# A nanobody against a DUF2785 protein from Mammaliicoccus sciuri

The binder covers a mostly helical surface of this DUF2785 domain-containing protein, where charged and polar side chains lie among hydrophobic ones. Every structure and every effect on binding described here comes from computation, with no experiment behind it.

Target: MLDRSFSALIIGIVVEYLEEHEQLSQDVYEKIINLSIDYMDKETDVRGYVQGTGWIHSIAHGSDLLATCVRSKYYSGDCNKVILKVIAKKLYQLNTDLSCYIDDEDERQAFIIEALLENGLTDQELSNWVSELFVSVNQTDLNQSEEAYLSYFRIRKNIKDFLKTLYFRLKFNQKYQVTQDKIEEILNKLYLELTQQGE

Starting nanobody: QVQLQESGGGLVQSGGSLRLSCAASRNVDIENYAGWYRQAPGNQRELVASINFVDLINYVDSVKGRFTISRDIAENTVYLQMNSLNPEDTAVYYCKGVDIDDSDVDYYWGKGTQVTVSS

The two are predicted to dock like this:
């Protein structure tokens, strides 16, 4: 995990350098973006800072790398759907002890969304994807086990934190009103559920 | 028009196997979510197995290791392979899917297929 995370960090820096200096080829780019998608799809270590070890941050480094790949002049919109699916998969990812993201991974994942929007993802497409994020976790049988119970709340926390971060980034850019409205609708429904509807 | 159609139920001896199928109409997005539920007489409907858009699979504890959910996206069909059946598995089995519109998530149920496991 530390080696993979460090490699993702270094590869991201190298891609930016090579492109800035007109030294990144199409063939190398295609290998890097495919490996970046595969890394994010398979990475399960959601830890940020670990006392005594330092920064692991595997998902944050993978997110930065993927955002860099999306910003490249070589990026085609053909990967939008698979990248969105991988981001959603990582929001559902917990550690084996059921811990969730706590070290700004939501902010790094939001960089990918911003890059996608700059490179052809539409407001409506993003709004549709946002509407999908809670579907599966809302089907959780909370009485099945303590693990199901905890996973429900931890995955919801990952998604809520991500949506709050995304919301304000879109709001500060004063763009993408359809997605902003969808996020408001979702978060308001969650608020109403929590405030106990009477009595 | 039926949105989800289950098949493959029937009578089987304890220890036997059945494979349930759920054919979904094209507006039902089984890639996003598909679930198998069951209801025995006098009981509430309970989740048996589910699979979501990120391929996360869940099973109720009583069927882990015996049942397998799968799906064929090209055929828009969801399956439940049920092995080592016992009488406690006797129930009507229902398929659940979703239709996701840009504004709403709608859930659809099949009409169910009876599974009966004799001793």
């Amino acid at each position: 995990m530390l080696d993979r995370s460090f490699s993702a960090l270094i590869i991201g820096i190298v891609v930016e350098y090579l492109e800035e200096h007109e030294q990144l080829s199409q063939d190398v780019y295609e290998k890097i973006i495919n490996l970046s998608i595969d890394y994010m799809d398979k990475e399960t270590d959601v830890r940020g800072y670990v006392q005594g070890t330092g920064w692991i941050h595997s998902i944050a480094h993978g997110s930065d790398l993927l955002a860099t790949c999306v910003r490249s002049k070589y990026y085609s919109g053909d990967c939008n759907k698979v990248i969105l699916k991988v981001i959603a998969k990582k929001l559902y990812q917990l550690n084996t002890d059921l811990s969730c993201y706590i070290d700004d991974e939501d902010e790094r994942q939001a960089f990918i969304i911003e890059a996608l929007l700059e490179n052809g993802l539409t407001d409506q497409e993003l709004s549709n994807w946002v509407s999908e994020l809670f579907v599966s976790v809302n089907q959780t049988d909370l009485n099945q086990s303590e693990e199901a119970y905890l996973s429900y709340f931890r995955i919801r926390k990952n998604i809520k934190d991500f949506l709050k971060t995304l919301y304000f980034r879109l709001k500060f850019n004063q763009k993408y009103q359809v997605t902003q409205d969808k996020i408001e609708e979702i978060l308001n429904k969650l608020y109403l559920e929590l405030t106990q509807q009477g009595e | 028009q039926v949105q989800l159609q289950e098949s493959g139920g029937g009578l089987v001896q304890s220890g036997g196997s059945l494979r349930l199928s759920c054919a979904a109409s094209r507006n039902v997005d089984i890639e996003n979510y598909a679930g198998w539920y069951r209801q025995a007489p006098g009981n509430q409907r309970e989740l048996v197995a589910s699979i979501n858009f990120v391929d996360l699979i869940n099973y109720v504890d009583s069927v882990k290791g015996r049942f397998t959910i799968s799906r064929d996206i090209a055929e828009n069909t969801v399956y439940l392979q049920m092995n080592s059946l016992n009488p406690e598995d006797t129930a009507v089995y229902y398929c659940k899917g979703v239709d996701i519109d840009d504004s709403d998530v709608d859930y659809y149920w099949g009409k169910g297929t009876q599974v009966t496991v004799s001793s």

Numbering is sequential along each chain and follows no antibody scheme. Each round mutates the running best, initially the starting nanobody, and is judged against it.

## The CDR2 ring and the CDR3 loop

Round 1. Can you tell whether F53Y damages the interface?

Prediction: No, binding likely holds. In CDR2, F53 rests against target A88 and makes a backbone hydrogen bond to target K85. Tyrosine loses that bond but lies against K85, A88 and W129, while binder N58 gains a hydrogen bond to target Q144. The site seems to accept either ring, and the starting design stays.

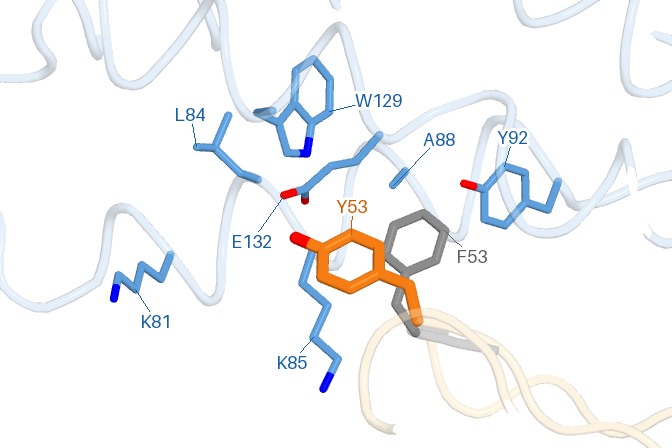
F53Y near target K85, A88 and W129, with the old side chain gray, the new one orange and target residues blue. Throughout, dashed lines are the polar contacts of just the one model drawn; the text goes by what most predictions agree on, which may be fewer bonds.

Round 2. Is D101E+Y107I positive, negative or null for affinity?

Prediction: Null, most likely. In CDR3, D101 has no lasting contact, and glutamate only grazes target N128. Isoleucine gives up the hydrogen bond and packing that Y107 has with target Q139. New contacts may compensate: binder I100 meets target S131, and binder S103 bonds to target Q124 and N128. Neither mutation is kept.

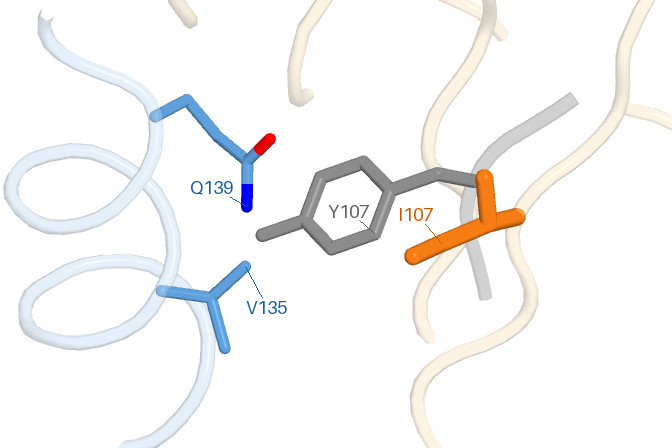
Y107I beside target V135 and Q139.

Round 3. Which tag fits D102Q: better, worse or tie?

Prediction: Tie. D102, in CDR3, only brushes target Q124, N128 and K182. The longer, neutral glutamine hydrogen-bonds to Q124 and, through its backbone, to K182, while binder V98 settles against target V135. Polar bonds that replace bonds to water often gain little, which may apply here. Aspartate stays.

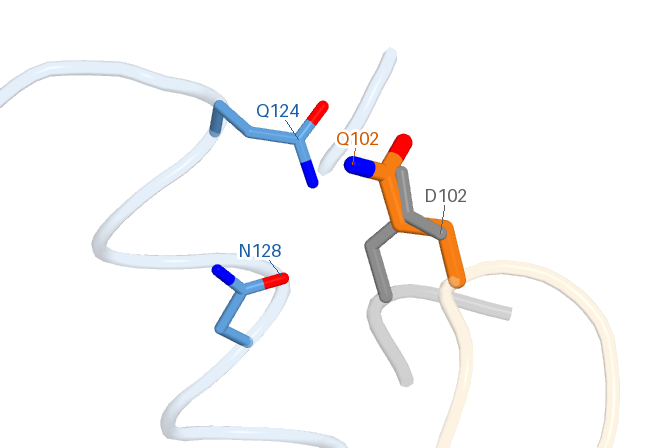
D102Q beside target Q124 and N128.

## Contacts across the three loops

Round 4. Does E31N+Y33R harm the interface?

Prediction: Yes, binding likely suffers greatly. In CDR1, E31 forms a salt bridge with target K85, and Y33 lies against target S136 and Q139. The variant cannot be placed reliably on the target. Losing the negative charge or trading a ring for a flexible cation could each be costly, and the pair is dropped.

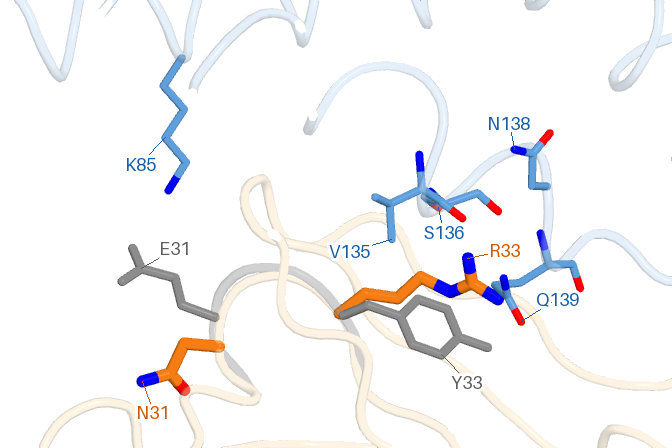
E31N+Y33R laid onto the earlier design's pose, near target K85, S136 and Q139.

Round 5. How would you rate N52T+D102V for affinity?

Prediction: Strongly negative, most likely. N52, in CDR2, touches and hydrogen-bonds to target S136, whereas binder D102 sits at the fringe. The variant's binding mode is uncertain. Threonine may be too short to replace the amide, or valine may suit its polar surroundings poorly. Both are discarded.

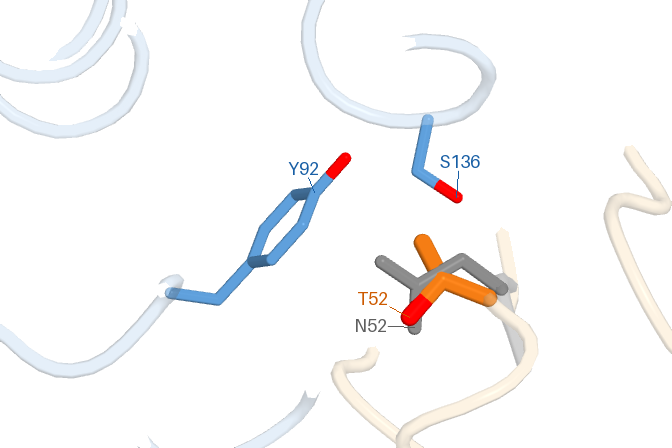
N52T near target Y92 and S136.

Round 6. Is the D55F+V105R variant better, worse or tied?

Prediction: Far worse. D55 in CDR2 skims target K85, and V105 in CDR3 makes a hydrophobic contact with target V135. No dependable complex emerges for the variant. It removes an acid near a lysine and puts a long, charged side chain at a nonpolar contact, and either might explain the loss. The starting design stays.

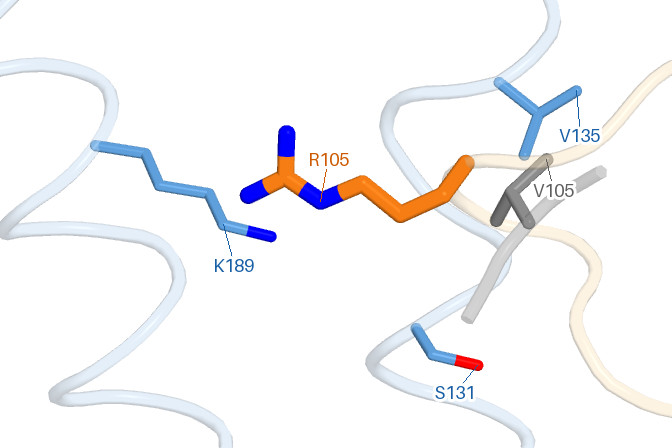
V105R laid onto the earlier design's pose, near target S131, V135 and K189.

Round 7. Would V98M+D102H weaken the interface?

Prediction: Yes, binding likely suffers. Both CDR3 residues touch the target only lightly, V98 at V135 and D102 around Q124, N128 and K182. The larger replacements leave the pose in doubt, so contacts cannot explain the decline. Neither is carried forward.

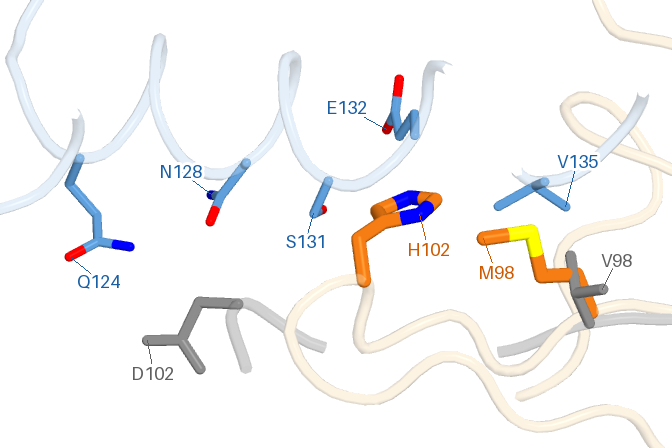
V98M+D102H laid onto the earlier design's pose, near target Q124, N128 and V135.

## Around target E132, V135 and Q139

Round 8. Rate Y107D as positive, negative or null for affinity: which is it?

Prediction: Null, most likely. Aspartate only grazes target Q139, which the tyrosine covers and hydrogen-bonds. Binder N52 also lets go of target S136, but binder N32 bonds to S136 through its backbone and binder V98 reaches Q139. As in round 2, the interface seems able to rearrange without this tyrosine. The running best is unchanged.

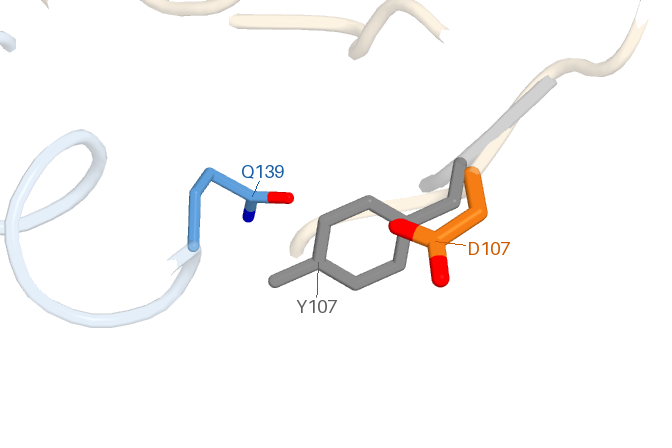
Y107D beside target Q139, with the old binder laid onto the new pose.

Round 9. How would you tag Y33W+I100V: better, worse or tie?

Prediction: Better. W33 keeps the tyrosine's contact with target Q139, though not with S136. In CDR3, I100 hardly reaches target E132 and V135, yet the smaller valine nestles against both and against S131, perhaps because the loop can sit closer.

Binder N32 gains a hydrogen bond to the target's E132 backbone, binder L47 meets target D141, and binder F53 meets target S136. Binder Y107 loses its bond to Q139. The credit cannot be divided between the mutations, and both enter the running best.

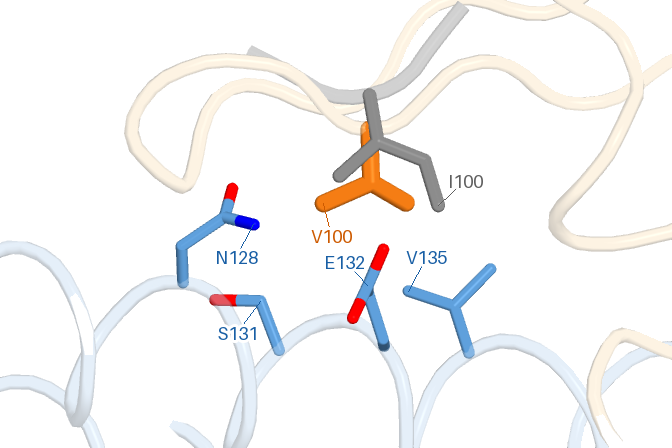
I100V among target S131, E132 and V135.

Round 10. Does V54L+D102W damage the interface?

Prediction: Yes, binding likely suffers. V54, in CDR2, touches target A88, K89 and Y92, and leucine adds K85. Tryptophan loses the backbone hydrogen bond that D102 now makes to target N128 and offers only glancing contacts.

Binder D55 gains a salt bridge with K85 and binder L56 reaches K89, but the N32 bond to target E132 disappears, as do the binder's contacts with target L133 and D141. The added bulk may shift the nanobody as a whole. The pair is dropped.

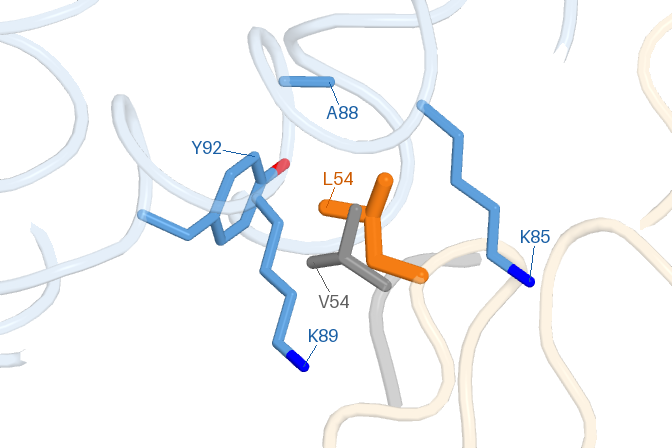
V54L among target K85, A88, K89 and Y92.

Round 11. Is W33T+D102L positive, negative or null for affinity?

Prediction: Strongly negative, most likely. Before the change, W33 lies against target Q139 and the D102 backbone bonds to target N128; afterward there is no trustworthy pose. Together with round 4, this suggests that binder position 33 needs an aromatic ring, though both tests include another mutation. Neither change is kept.

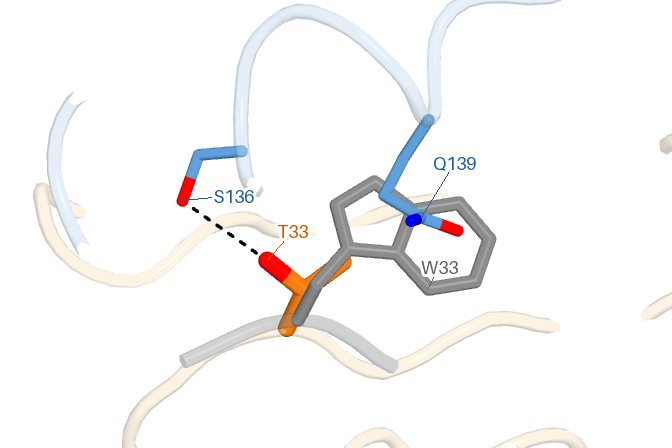
W33T beside target S136 and Q139.

Round 12. Better, worse or tie for N32S?

Prediction: Better. In CDR1, N32 hydrogen-bonds to the backbone of target E132, while serine bonds to that residue's side chain and sits snugly against it. A short hydroxyl plausibly makes a good partner for the carboxylate.

Binder F53 trades target S136 for W129, binder V54 touches target K85, and binder S103 bonds to target Q124, although binder V100 leaves target V135. This lone mutation earns the credit and joins the running best.

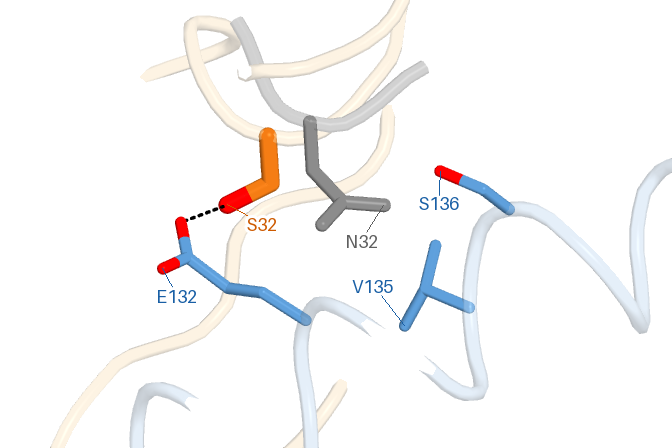
N32S near target E132, V135 and S136.

## The patch from target K85 to Y92, and the CDR3 flank

Round 13. Can you say whether V54I+D102N hurts the interface?

Prediction: Yes, binding likely suffers. Isoleucine keeps valine's contacts with target K85, A88 and K89 and adds Y92. Asparagine, like the aspartate before it, only skims target Q124 and N128. Binder E31 gains a salt bridge with target K81, while binder F53 loses target W129. These exchanges do not clearly explain the decline, and the pair is dropped.

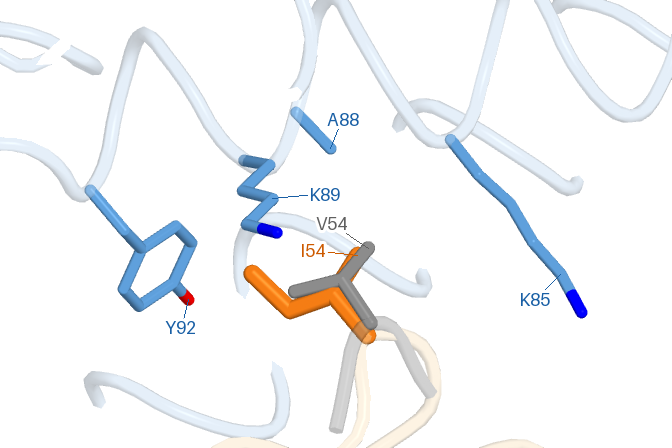
V54I against target K85, A88, K89 and Y92.

Round 14. How does V54I+D104E rate for affinity?

Prediction: Null, most likely. Isoleucine again adds target Y92, and the bridge from binder E31 to target K81 again forms, while binder L47 leaves target D141. Neither acid at CDR3 position 104 holds a contact. Isoleucine thus seems tolerable, which points tentatively to D102N as the cost in round 13. The running best stays.

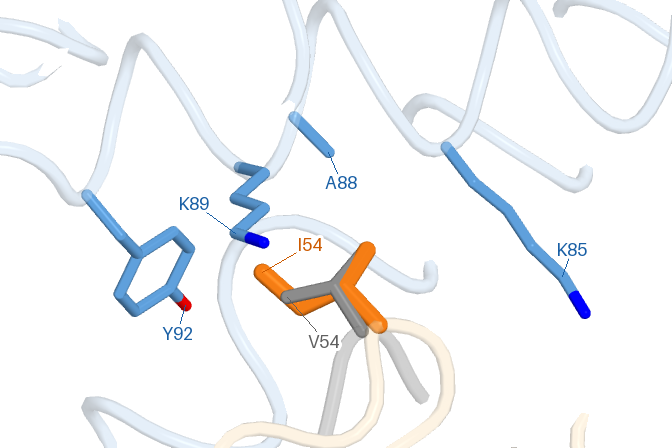
V54I with target K85, A88, K89 and Y92 around it.

Round 15. Which tag goes to F53Y+Y107Q: better, worse or tie?

Prediction: Better. Y53 keeps the ring's contacts with target K85, A88, W129 and E132 but loses L133. Y107 by now only brushes target N138 and Q139, and glutamine makes no lasting contact. Binder S32 sits less closely against E132, and binder L47 leaves target D141.

The contacts do not explain the gain. F53Y alone ties in round 1, but in a different background, so neither mutation can claim it. Both enter the running best.

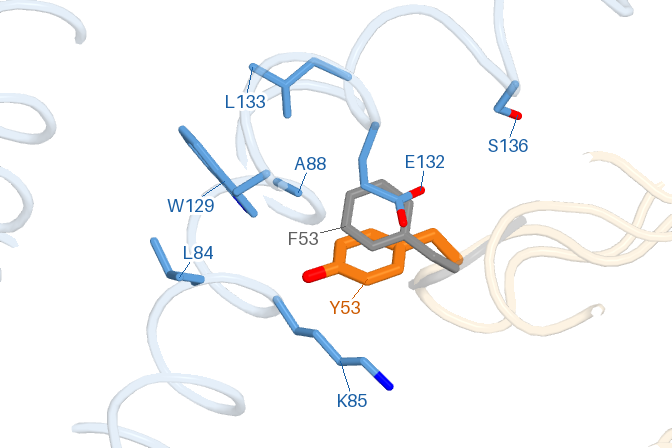
F53Y among target K85, A88, W129, E132 and L133.

Round 16. Does V54A damage the interface?

Prediction: Yes, binding likely suffers. Valine spans target K85, A88, K89 and Y92, whereas alanine reaches only K89 and Y92. A new hydrogen bond from binder Y53 to target W129 does not make up the difference. The patch apparently needs more nonpolar bulk than a methyl group, so valine stays.

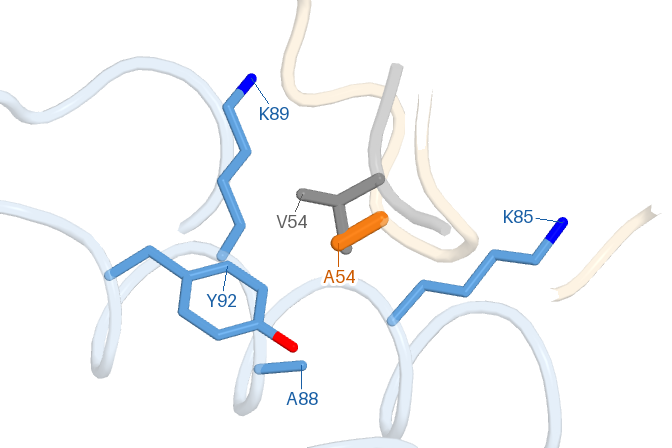
V54A beside target K85, A88, K89 and Y92.

Round 17. Is L56V+V98I positive, negative or null for affinity?

Prediction: Null, most likely. Shortening L56 in CDR2 removes its contact with target Y92, while I98 touches target V135 and Q139 just as valine does. Binder W33 loses V135, and binder V54 loses target K85. These contacts may be individually modest, or the mutations may offset each other. Neither is kept.

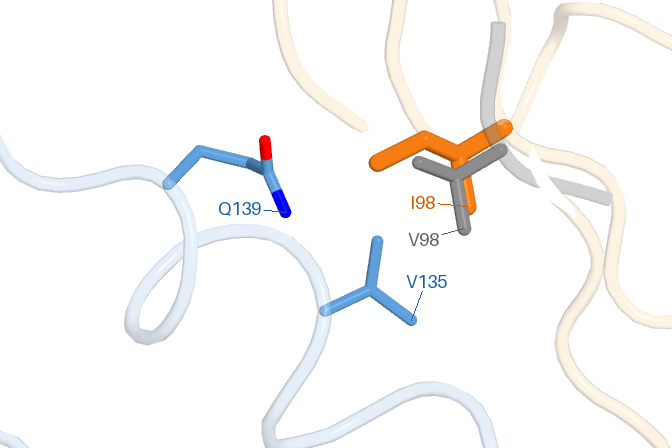
V98I beside target V135 and Q139.

## The whole interface

The best design overall carries N32S+Y33W+F53Y+I100V+Y107Q. It is predicted to bind far better than the starting nanobody, with moderate confidence in the modelled interface.

Final nanobody: QVQLQESGGGLVQSGGSLRLSCAASRNVDIESWAGWYRQAPGNQRELVASINYVDLINYVDSVKGRFTISRDIAENTVYLQMNSLNPEDTAVYYCKGVDVDDSDVDQYWGKGTQVTVSS

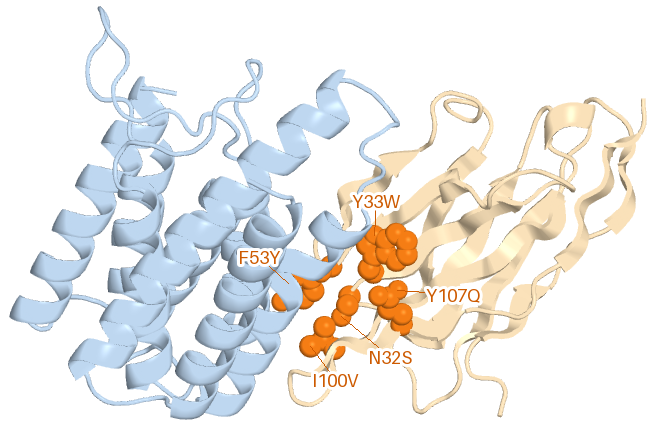
The final complex, with the target pale blue, the binder pale orange and side chains that differ from the start as orange spheres.

In CDR1, the predictions favor serine at position 32 to hydrogen-bond with target E132, and an aromatic at 33 over target V135, S136 and Q139. They retain E31, which pairs with target K81 and K85.

In CDR2, they favor an aromatic at 53 against target K85, A88, W129 and E132, and a medium, branched hydrophobe at 54 reaching toward target K89 and Y92. Valine serves there, and larger residues show no benefit. Binder N52 supplies a hydrogen bond to target S136.

In CDR3, the favored design places compact valines at 98, 100 and 105 along the target helix from S131 to Q139. Polar residues flank them: binder K96 bonds to target Q139, D102 to target Q124, and S103 to the target's Q124, S127, N128, S131 and K182. Position 107 needs no ring.

The predictions argue against alanine at 54. More tentatively, because these mutations come in pairs, they disfavor losing the ring at 33 or the acid at 31, replacing N52, placing arginine at 105, and putting hydrophobic or aromatic side chains at 55 or 102.